# Design review of a minibinder against a DUF7344 domain-containing protein

The starting design is a helical minibinder of 63 residues that rests its first and third helices against a DUF7344 domain-containing protein from Natrialbaceae.

Target sequence: MSNELDDLLEVLKSERRRIVLNVLSEVQREESNDEVTVHARDLARQVAAIEAGVESTAVGQTTRRKAAIGLYHTHLPVLAEHGIVDYDQQSKTVSTTDRTPVVAQVMQSIEETIETANSDMSGPPDMVR

Starting binder sequence: SPPLSEEERAEIRREAEEAAEEYKEFVEQAREGGEALANDPEFMREFRRTKRRLARLLLELLQ

The predicted pose of the binder on its target:
Amino acid sequence: MSNELDDLLEVLKSERRRIVLNVLSEVQREESNDEVTVHARDLARQVAAIEAGVESTAVGQTTRRKAAIGLYHTHLPVLAEHGIVDYDQQSKTVSTTDRTPVVAQVMQSIEETIETANSDMSGPPDMVR
Amino acid sequence: SPPLSEEERAEIRREAEEAAEEYKEFVEQAREGGEALANDPEFMREFRRTKRRLARLLLELLQ
Repeated sequence: MSNELDDLLEVLKSERRRIVLNVLSEVQREESNDEVTVHARDLARQVAAIEAGVESTAVGQTTRRKAAIGLYHTHLPVLAEHGIVDYDQQSKTVSTTDRTPVVAQVMQSIEETIETANSDMSGPPDMVR
Repeated sequence: SPPLSEEERAEIRREAEEAAEEYKEFVEQAREGGEALANDPEFMREFRRTKRRLARLLLELLQ
């Protein structure tokens, strides 16, 4: 029991890993929620774009490379270790698993909680401050 | 908010463990029950409630 909570906390504490889960979840939604496989370099480009707040085509090559290094050597291995994705390091492909949507839904609920708290700081119906 | 004390953190962690176990049970039931449970409004309401409770507790621990 405590190991599963520790696993969730470890996975979700990195903003970059949360971005990866959001990207994979969006692809699953667009492709009718079947299992999804993407190339890690495409994932890295999208992560870099989201972190920079720009379109994918506007991300500089140095920024994309830094994101790719972090994904390849740190974040994708962590997600794979916890069974949240399958990461083939030789082909550099990332596939969703049965755990991907379960963890992503928890992560998205956390983001909704944050968004609701920020909105409530300025208006009705409840002033959460 | 002020940072959590060690005692507060331990209490929230215990509640989060309980919520995570409950969420896991809902996931297992949803997989076993398939479309019947996915179309059951009461089941889905409690599933979402548990997910939101877990999310709030995790947010406290991730600060």

In binder helix 1, Arg13, Ala16 and Glu17 gather around target Leu5, while Tyr23 and Val27 meet target Val102. Binder Arg13 and Lys24 form salt bridges with target Asp6 and Glu4, respectively, and binder Arg31 hydrogen-bonds to the backbone of target Asp98. In helix 3, Lys51 lies against target Gln105 and Ser109. Binder Leu54, Ala55, Leu58, Leu59, Leu61 and Leu62 cover a largely nonpolar surface that includes target Leu9, Leu12, Val106, Ile110 and Ile114.

All structures and binding effects here come from predicted complexes and their scoring, not from measurement. Each design makes replacements in the best binder so far, called the parent sequence.

1. Changing alanine 20 to tryptophan and glutamate 32 to lysine is predicted to improve binding greatly. Ala20 has no stable contact, whereas Trp20 lies against target Glu4, Leu8 and Val102 and hydrogen-bonds to Glu4. Position 32 stays off the target with either residue. The indole, bridging two target segments, is the likelier source of the gain, although it is not tested alone. Both replacements enter the parent sequence.

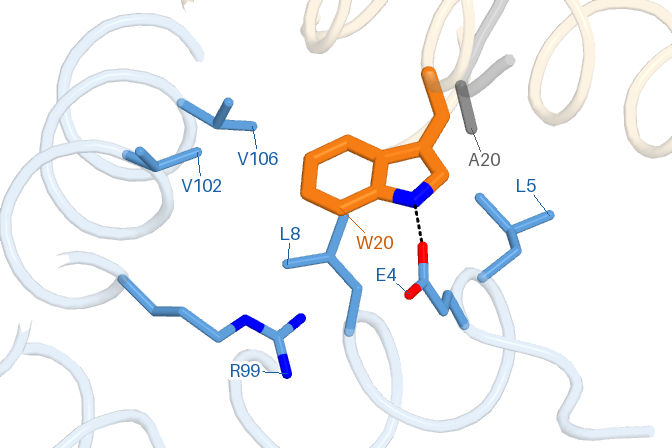
Alanine 20 to tryptophan, with the old side chain in gray, the new one in orange, and target residues including Glu4, Leu8 and Val102 in blue. Dashes in these pictures mark polar contacts in a single prediction; the description keeps to bonds found in a majority of the models.

2. With tryptophan 20 to asparagine, lysine 51 to tyrosine and leucine 61 to methionine, the modelled interface deteriorates sharply. The binder can no longer be placed reliably, so its new contacts are unknown. Asparagine is probably too small and polar to cover target Leu8 and Val102, but the other replacements also alter contact positions and may share the cost.

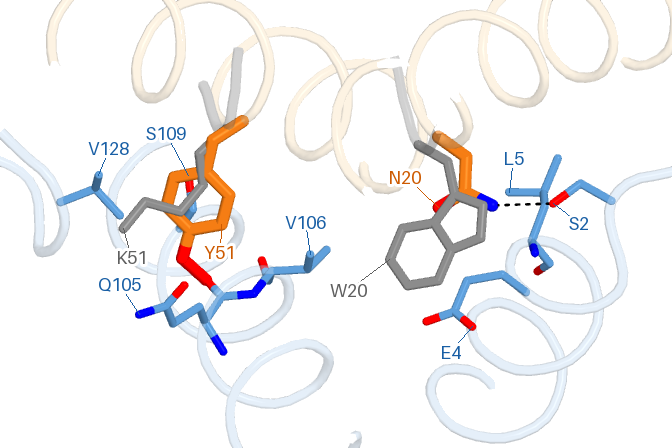
Tryptophan 20 to asparagine and lysine 51 to tyrosine, with target Glu4, Leu5, Gln105 and Ser109.

3. The design carrying valine 27 to leucine and leucine 62 to valine is far inferior by the score. Position 27 loses its faint contact with target Val102, and Val62 keeps target Leu9 but trades Lys13 for Leu12. Binder Tyr23 also lets go of target Val102, and binder Leu58 meets target Leu5 as binder Glu17 leaves it. These conservative changes may therefore shift how both helices sit.

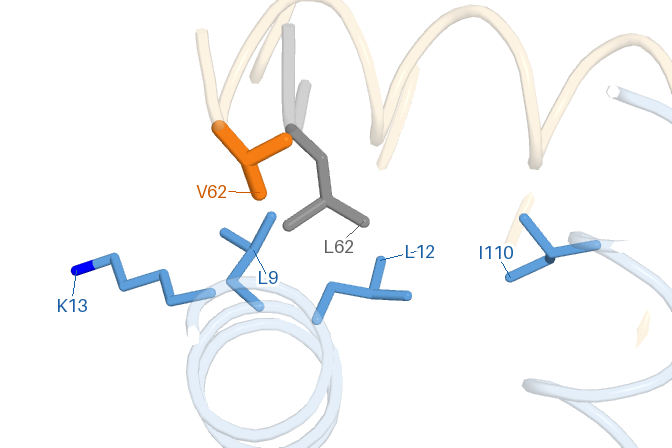
Leucine 62 to valine beside target Leu9, Leu12 and Lys13.

4. Together, arginine 52 to phenylalanine and alanine 55 to valine are expected to reduce affinity substantially. Arg52 only grazes target Ser109 and Arg129, and Phe52 finds no lasting partner. Val55 retains alanine's contacts with target Ser109 and Ile110, but its branched side chain may crowd them. Elsewhere, binder Lys51 leaves target Gln105 and hydrogen-bonds to Ser109, while binder Tyr23 loses its bond to the target backbone.

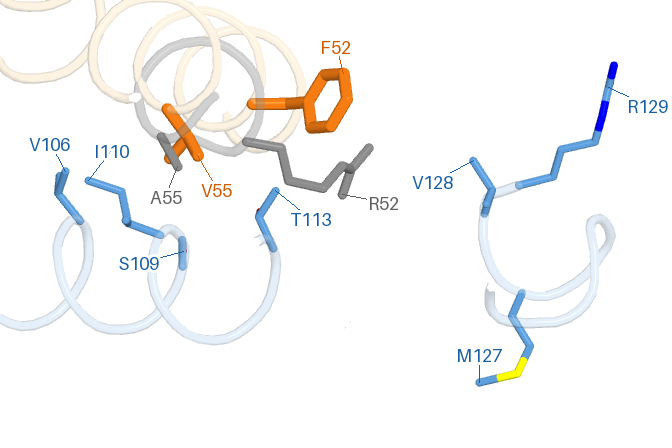
Alanine 55 to valine and arginine 52 to phenylalanine, with target Ser109, Ile110 and Arg129.

5. Changing lysine 24 to arginine is predicted to impair binding. The salt bridge with target Glu4 survives, but Arg24 also comes close to target Arg99. Repulsion between these positive groups plausibly explains why the shorter lysine fares better.

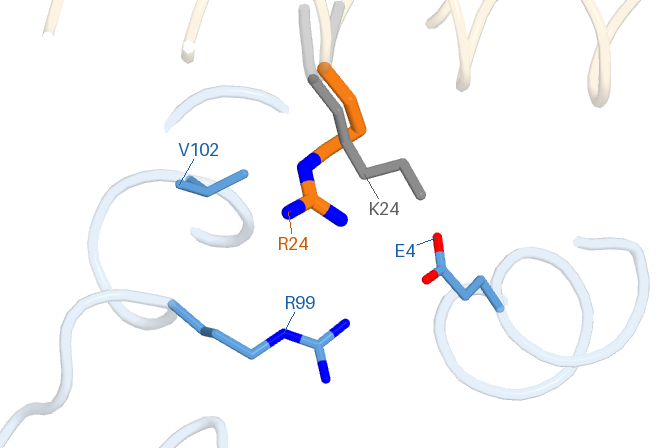
Lysine 24 to arginine near target Glu4, Arg99 and Val102.

6. Combining arginine 13 to alanine, alanine 16 to arginine and arginine 52 to alanine gives a design that is much inferior by the score. No dependable binding arrangement emerges. Ala13 cannot supply the salt bridge to target Asp6, and Arg16 puts a long, charged group where a methyl meets target Leu5. Either could matter, and their effects are not separated.

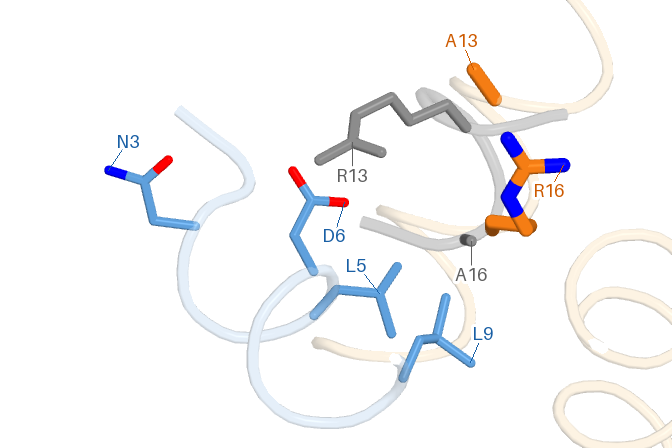
Arginine 13 to alanine and alanine 16 to arginine, with target Leu5 and Asp6.

7. The replacements arginine 13 to leucine, tryptophan 20 to methionine and leucine 61 to valine are expected to reduce affinity greatly. The prediction leaves the binder's position uncertain. Leu13 and Met20 lack the groups that bond to target Asp6 and Glu4, and Val61 has less reach toward target Leu9, suggesting that nonpolar character alone is insufficient.

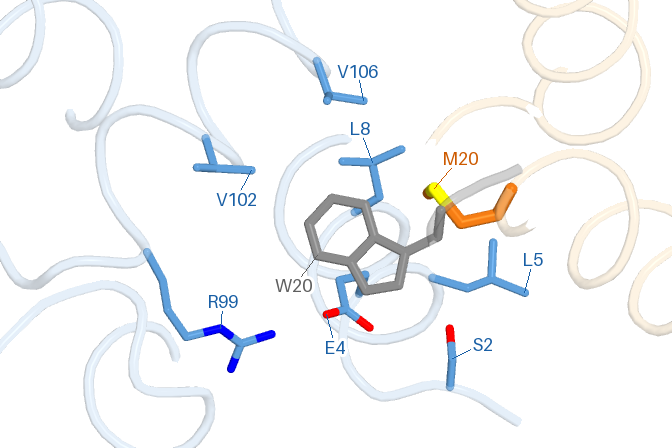
Tryptophan 20 to methionine among target Glu4, Leu8 and Val102.

8. Changing arginine 52 to lysine leaves predicted binding about the same. Lys52 still brushes target Ser109 and drops the marginal contact with target Arg129, as suits a peripheral position. The parent sequence keeps Arg52.

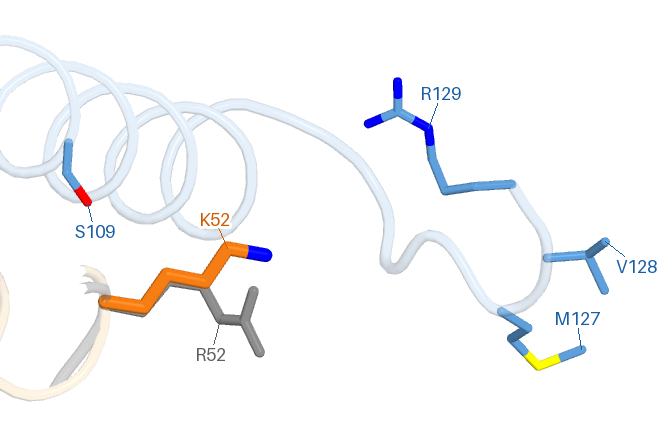
Arginine 52 to lysine, with target Ser109 and Arg129.

9. With valine 27 to isoleucine and leucine 58 to lysine, the modelled interface deteriorates severely, and no trustworthy complex results. In the parent sequence, Leu58 nestles among target Leu8, Leu9 and Ile110, while Val27 only skims target Val102. Burying a charge at position 58 is the more probable cause, though the pair cannot establish that.

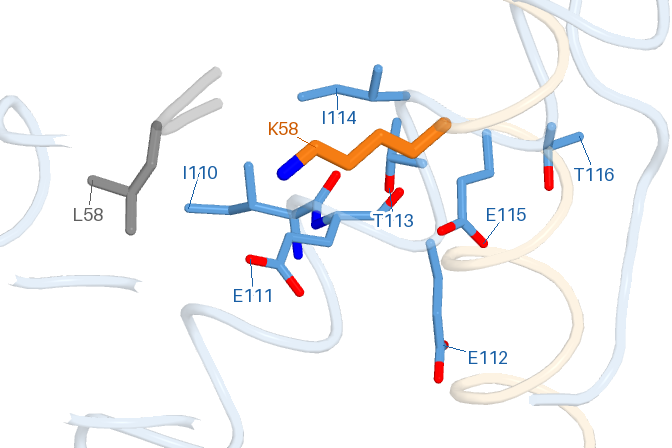
Leucine 58 to lysine, overlaid on the earlier design's pose, with target Ile110, Thr113 and Ile114.

10. The single replacement tryptophan 20 to tyrosine is predicted to impair binding markedly. Tyr20 still touches target Glu4 and Leu8 but loses the Glu4 hydrogen bond and the Val102 contact. Binder Lys51 also disengages from target Gln105 and Ser109, and a new bond from binder Arg13 to target Asn3 does not compensate. This isolates the value of tryptophan, whose larger ring system seems necessary to span the site.

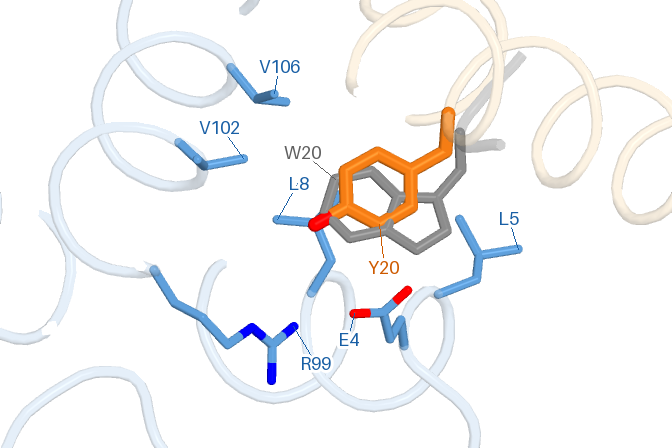
Tryptophan 20 to tyrosine, with target Glu4, Leu8 and Val102.

11. Pairing arginine 52 to phenylalanine with leucine 54 to phenylalanine is inferior by the score. Phe52 reaches target Glu112, and Phe54 adds target Leu5 and Leu8 to the existing Val106 contact. However, binder Glu17 loses target Leu5 and binder Tyr23 loses target Val102. The added bulk on helix 3 may gain its contacts at the expense of helix 1.

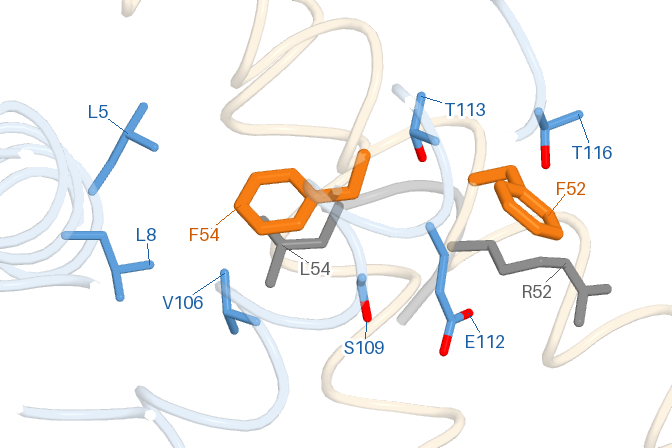
Arginine 52 and leucine 54 each changed to phenylalanine, with target Leu5, Leu8, Val106 and Glu112.

12. Changing alanine 55 to tyrosine and leucine 62 to tryptophan is expected to reduce affinity sharply. The model cannot settle on a placement. Ala55 normally sits against target Ser109 and Ile110, and binder Leu62 against target Leu9 and Lys13. One or both sites probably lack room for a large ring.

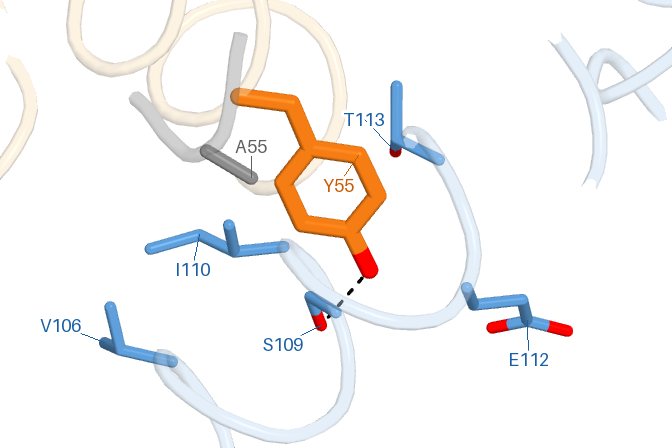
Alanine 55 to tyrosine beside target Ser109, Ile110 and Thr113.

13. The design with arginine 13 to leucine and arginine 48 to tryptophan is far inferior by the score. Leu13 gives up the salt bridge to target Asp6 and hardly reaches target Leu5, while neither residue at position 48 holds a contact. Binder Lys51 also comes away from target Gln105 and Ser109. The missing charge pair is a plausible cause, but Trp48 could act indirectly.

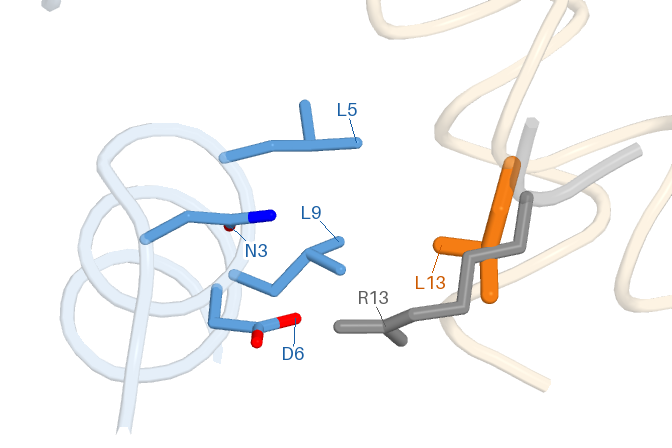
Arginine 13 to leucine near target Leu5 and Asp6.

14. With leucine 62 to methionine, expected affinity is essentially unchanged. Met62 keeps target Leu9 and exchanges Lys13 for Leu12, while binder Leu58 picks up target Leu5. The same shifts occur in design 3, so they are unlikely to explain that result alone. Leu62 remains in the parent sequence.

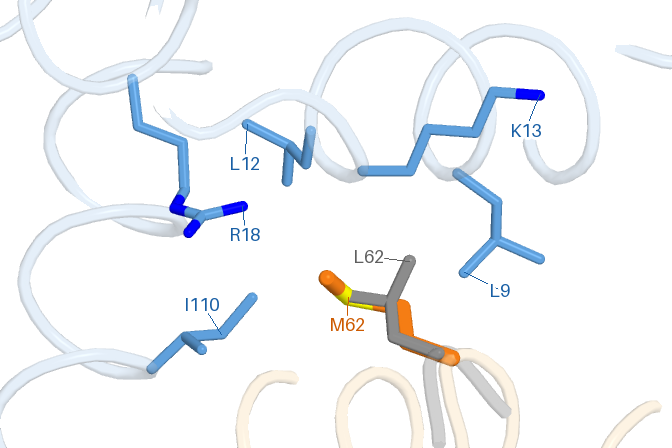
Leucine 62 to methionine, with target Leu9, Leu12 and Lys13.

15. Changing lysine 51 to glutamate is expected to enhance affinity. Glu51 preserves the contacts with target Gln105 and Ser109 and adds a hydrogen bond to Gln105. Binder Arg48 now forms a salt bridge with target Glu112, perhaps helped by the charge reversal one turn away. These gains appear to outweigh the loss of binder Tyr23's contacts with target Val102, and Glu51 joins the parent sequence.

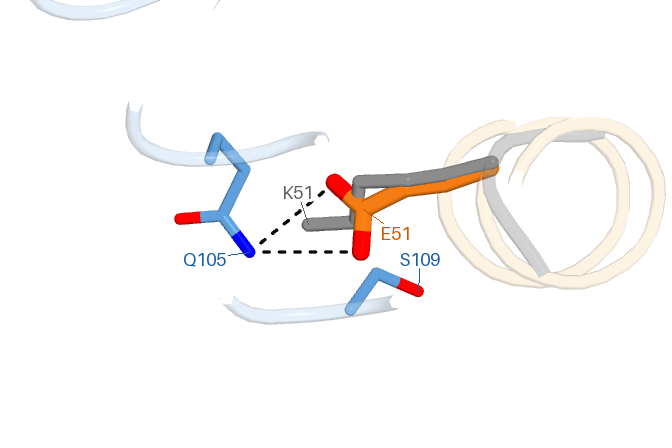
Lysine 51 to glutamate beside target Gln105 and Ser109.

16. With glutamate 17 to lysine, glutamate 22 to arginine and leucine 59 to isoleucine, the modelled interface improves. Lys17 loses glutamate's bond to target Asn3 and most of its contact with Leu5. Position 22 stays off the interface, and Ile59 meets the same target Ile110, Thr113 and Ile114 as leucine. Binder Trp20 and Lys24 gain bonds to the backbone of target Asn3, while Trp20 gives up its bond to target Glu4 and binder Arg13 leaves target Asn3 and Leu5. This mixed exchange does not clearly explain the gain, and all three replacements are carried forward.

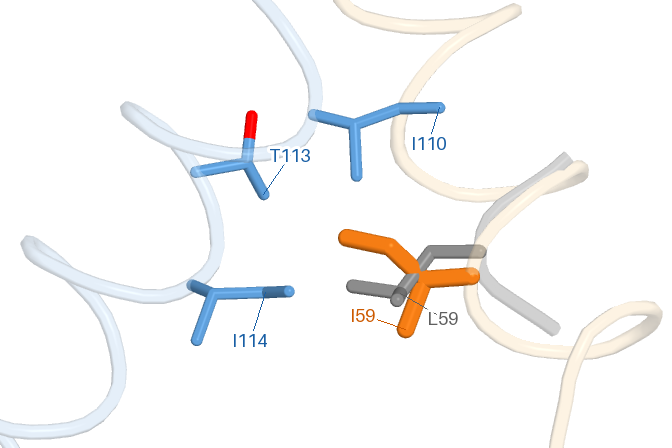
Leucine 59 to isoleucine, with target Ile110, Thr113 and Ile114.

17. Changing leucine 58 to proline is predicted to impair binding severely. No reliable docked arrangement remains. Proline removes the side chain that fills the space between target Leu8, Leu9 and Ile110. Lacking a backbone amide hydrogen, it probably also distorts binder helix 3.

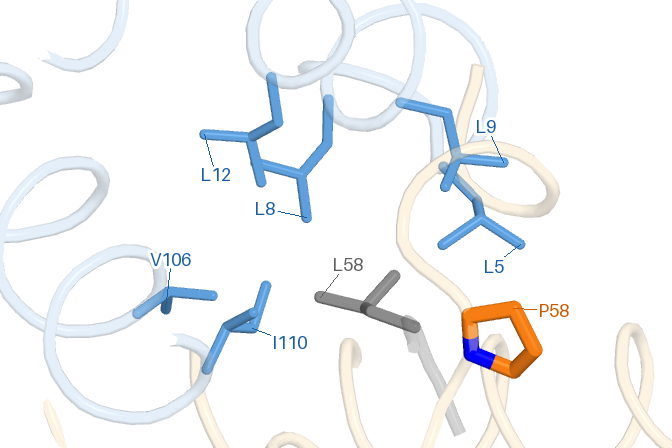
Leucine 58 to proline, overlaid on the earlier design's pose, with target Leu8, Leu9 and Ile110.

18. The combination of tryptophan 20 to aspartate and glutamate 28 to isoleucine is greatly inferior by the score, and its binding geometry is unresolved. Glu28 has only a glancing contact with target Met1, so position 20 is the stronger suspect. Aspartate would leave target Leu8 and Val102 uncovered and bring negative charge near target Glu4.

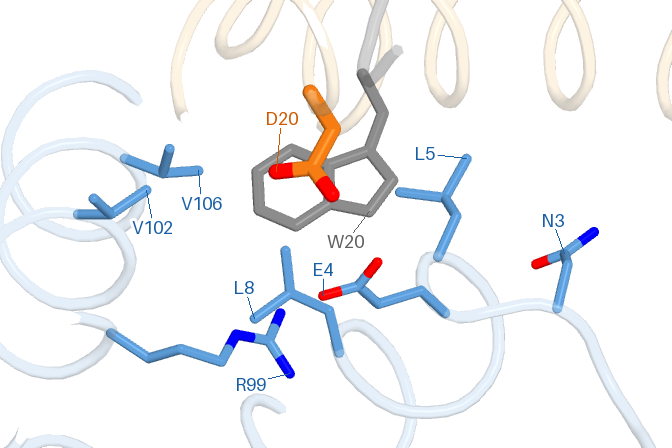
Tryptophan 20 to aspartate among target Asn3, Glu4, Leu8 and Val102.

Design 16 is the best overall, with a confidently modelled interface and far better predicted binding than the start. It carries Lys17, Trp20, Arg22, Lys32, Glu51 and Ile59.

Final binder sequence: SPPLSEEERAEIRREAKEAWERYKEFVEQARKGGEALANDPEFMREFRRTERRLARLLIELLQ

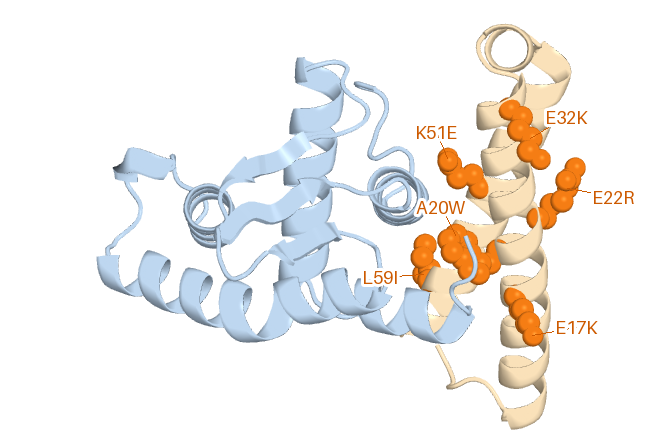
The final complex, with the target in pale blue, the binder in pale orange and side chains that differ from the start as orange spheres.

The predictions favor a nonpolar center with polar contacts around it. On binder helix 1, they favor tryptophan at position 20 across target Leu8 and Val102, arginine at 13 opposite target Asp6, and lysine over arginine at 24. Binder Tyr23 and Arg31 also contact the target in the final model, though neither is varied. On helix 3, they favor leucine at 58 against target Leu8, Leu9 and Ile110, flanked by aliphatic residues at 54, 59, 61 and 62, with glutamate at 51 bonding to target Gln105. Lysine at binder position 52 and methionine at 62 are tolerated.

The clearest things to avoid are tyrosine at 20 and proline at 58. Designs with several replacements also argue, less directly, against other smaller residues at 20, a charge at 58, losing Arg13, and added bulk at 16, 27, 54 or 55.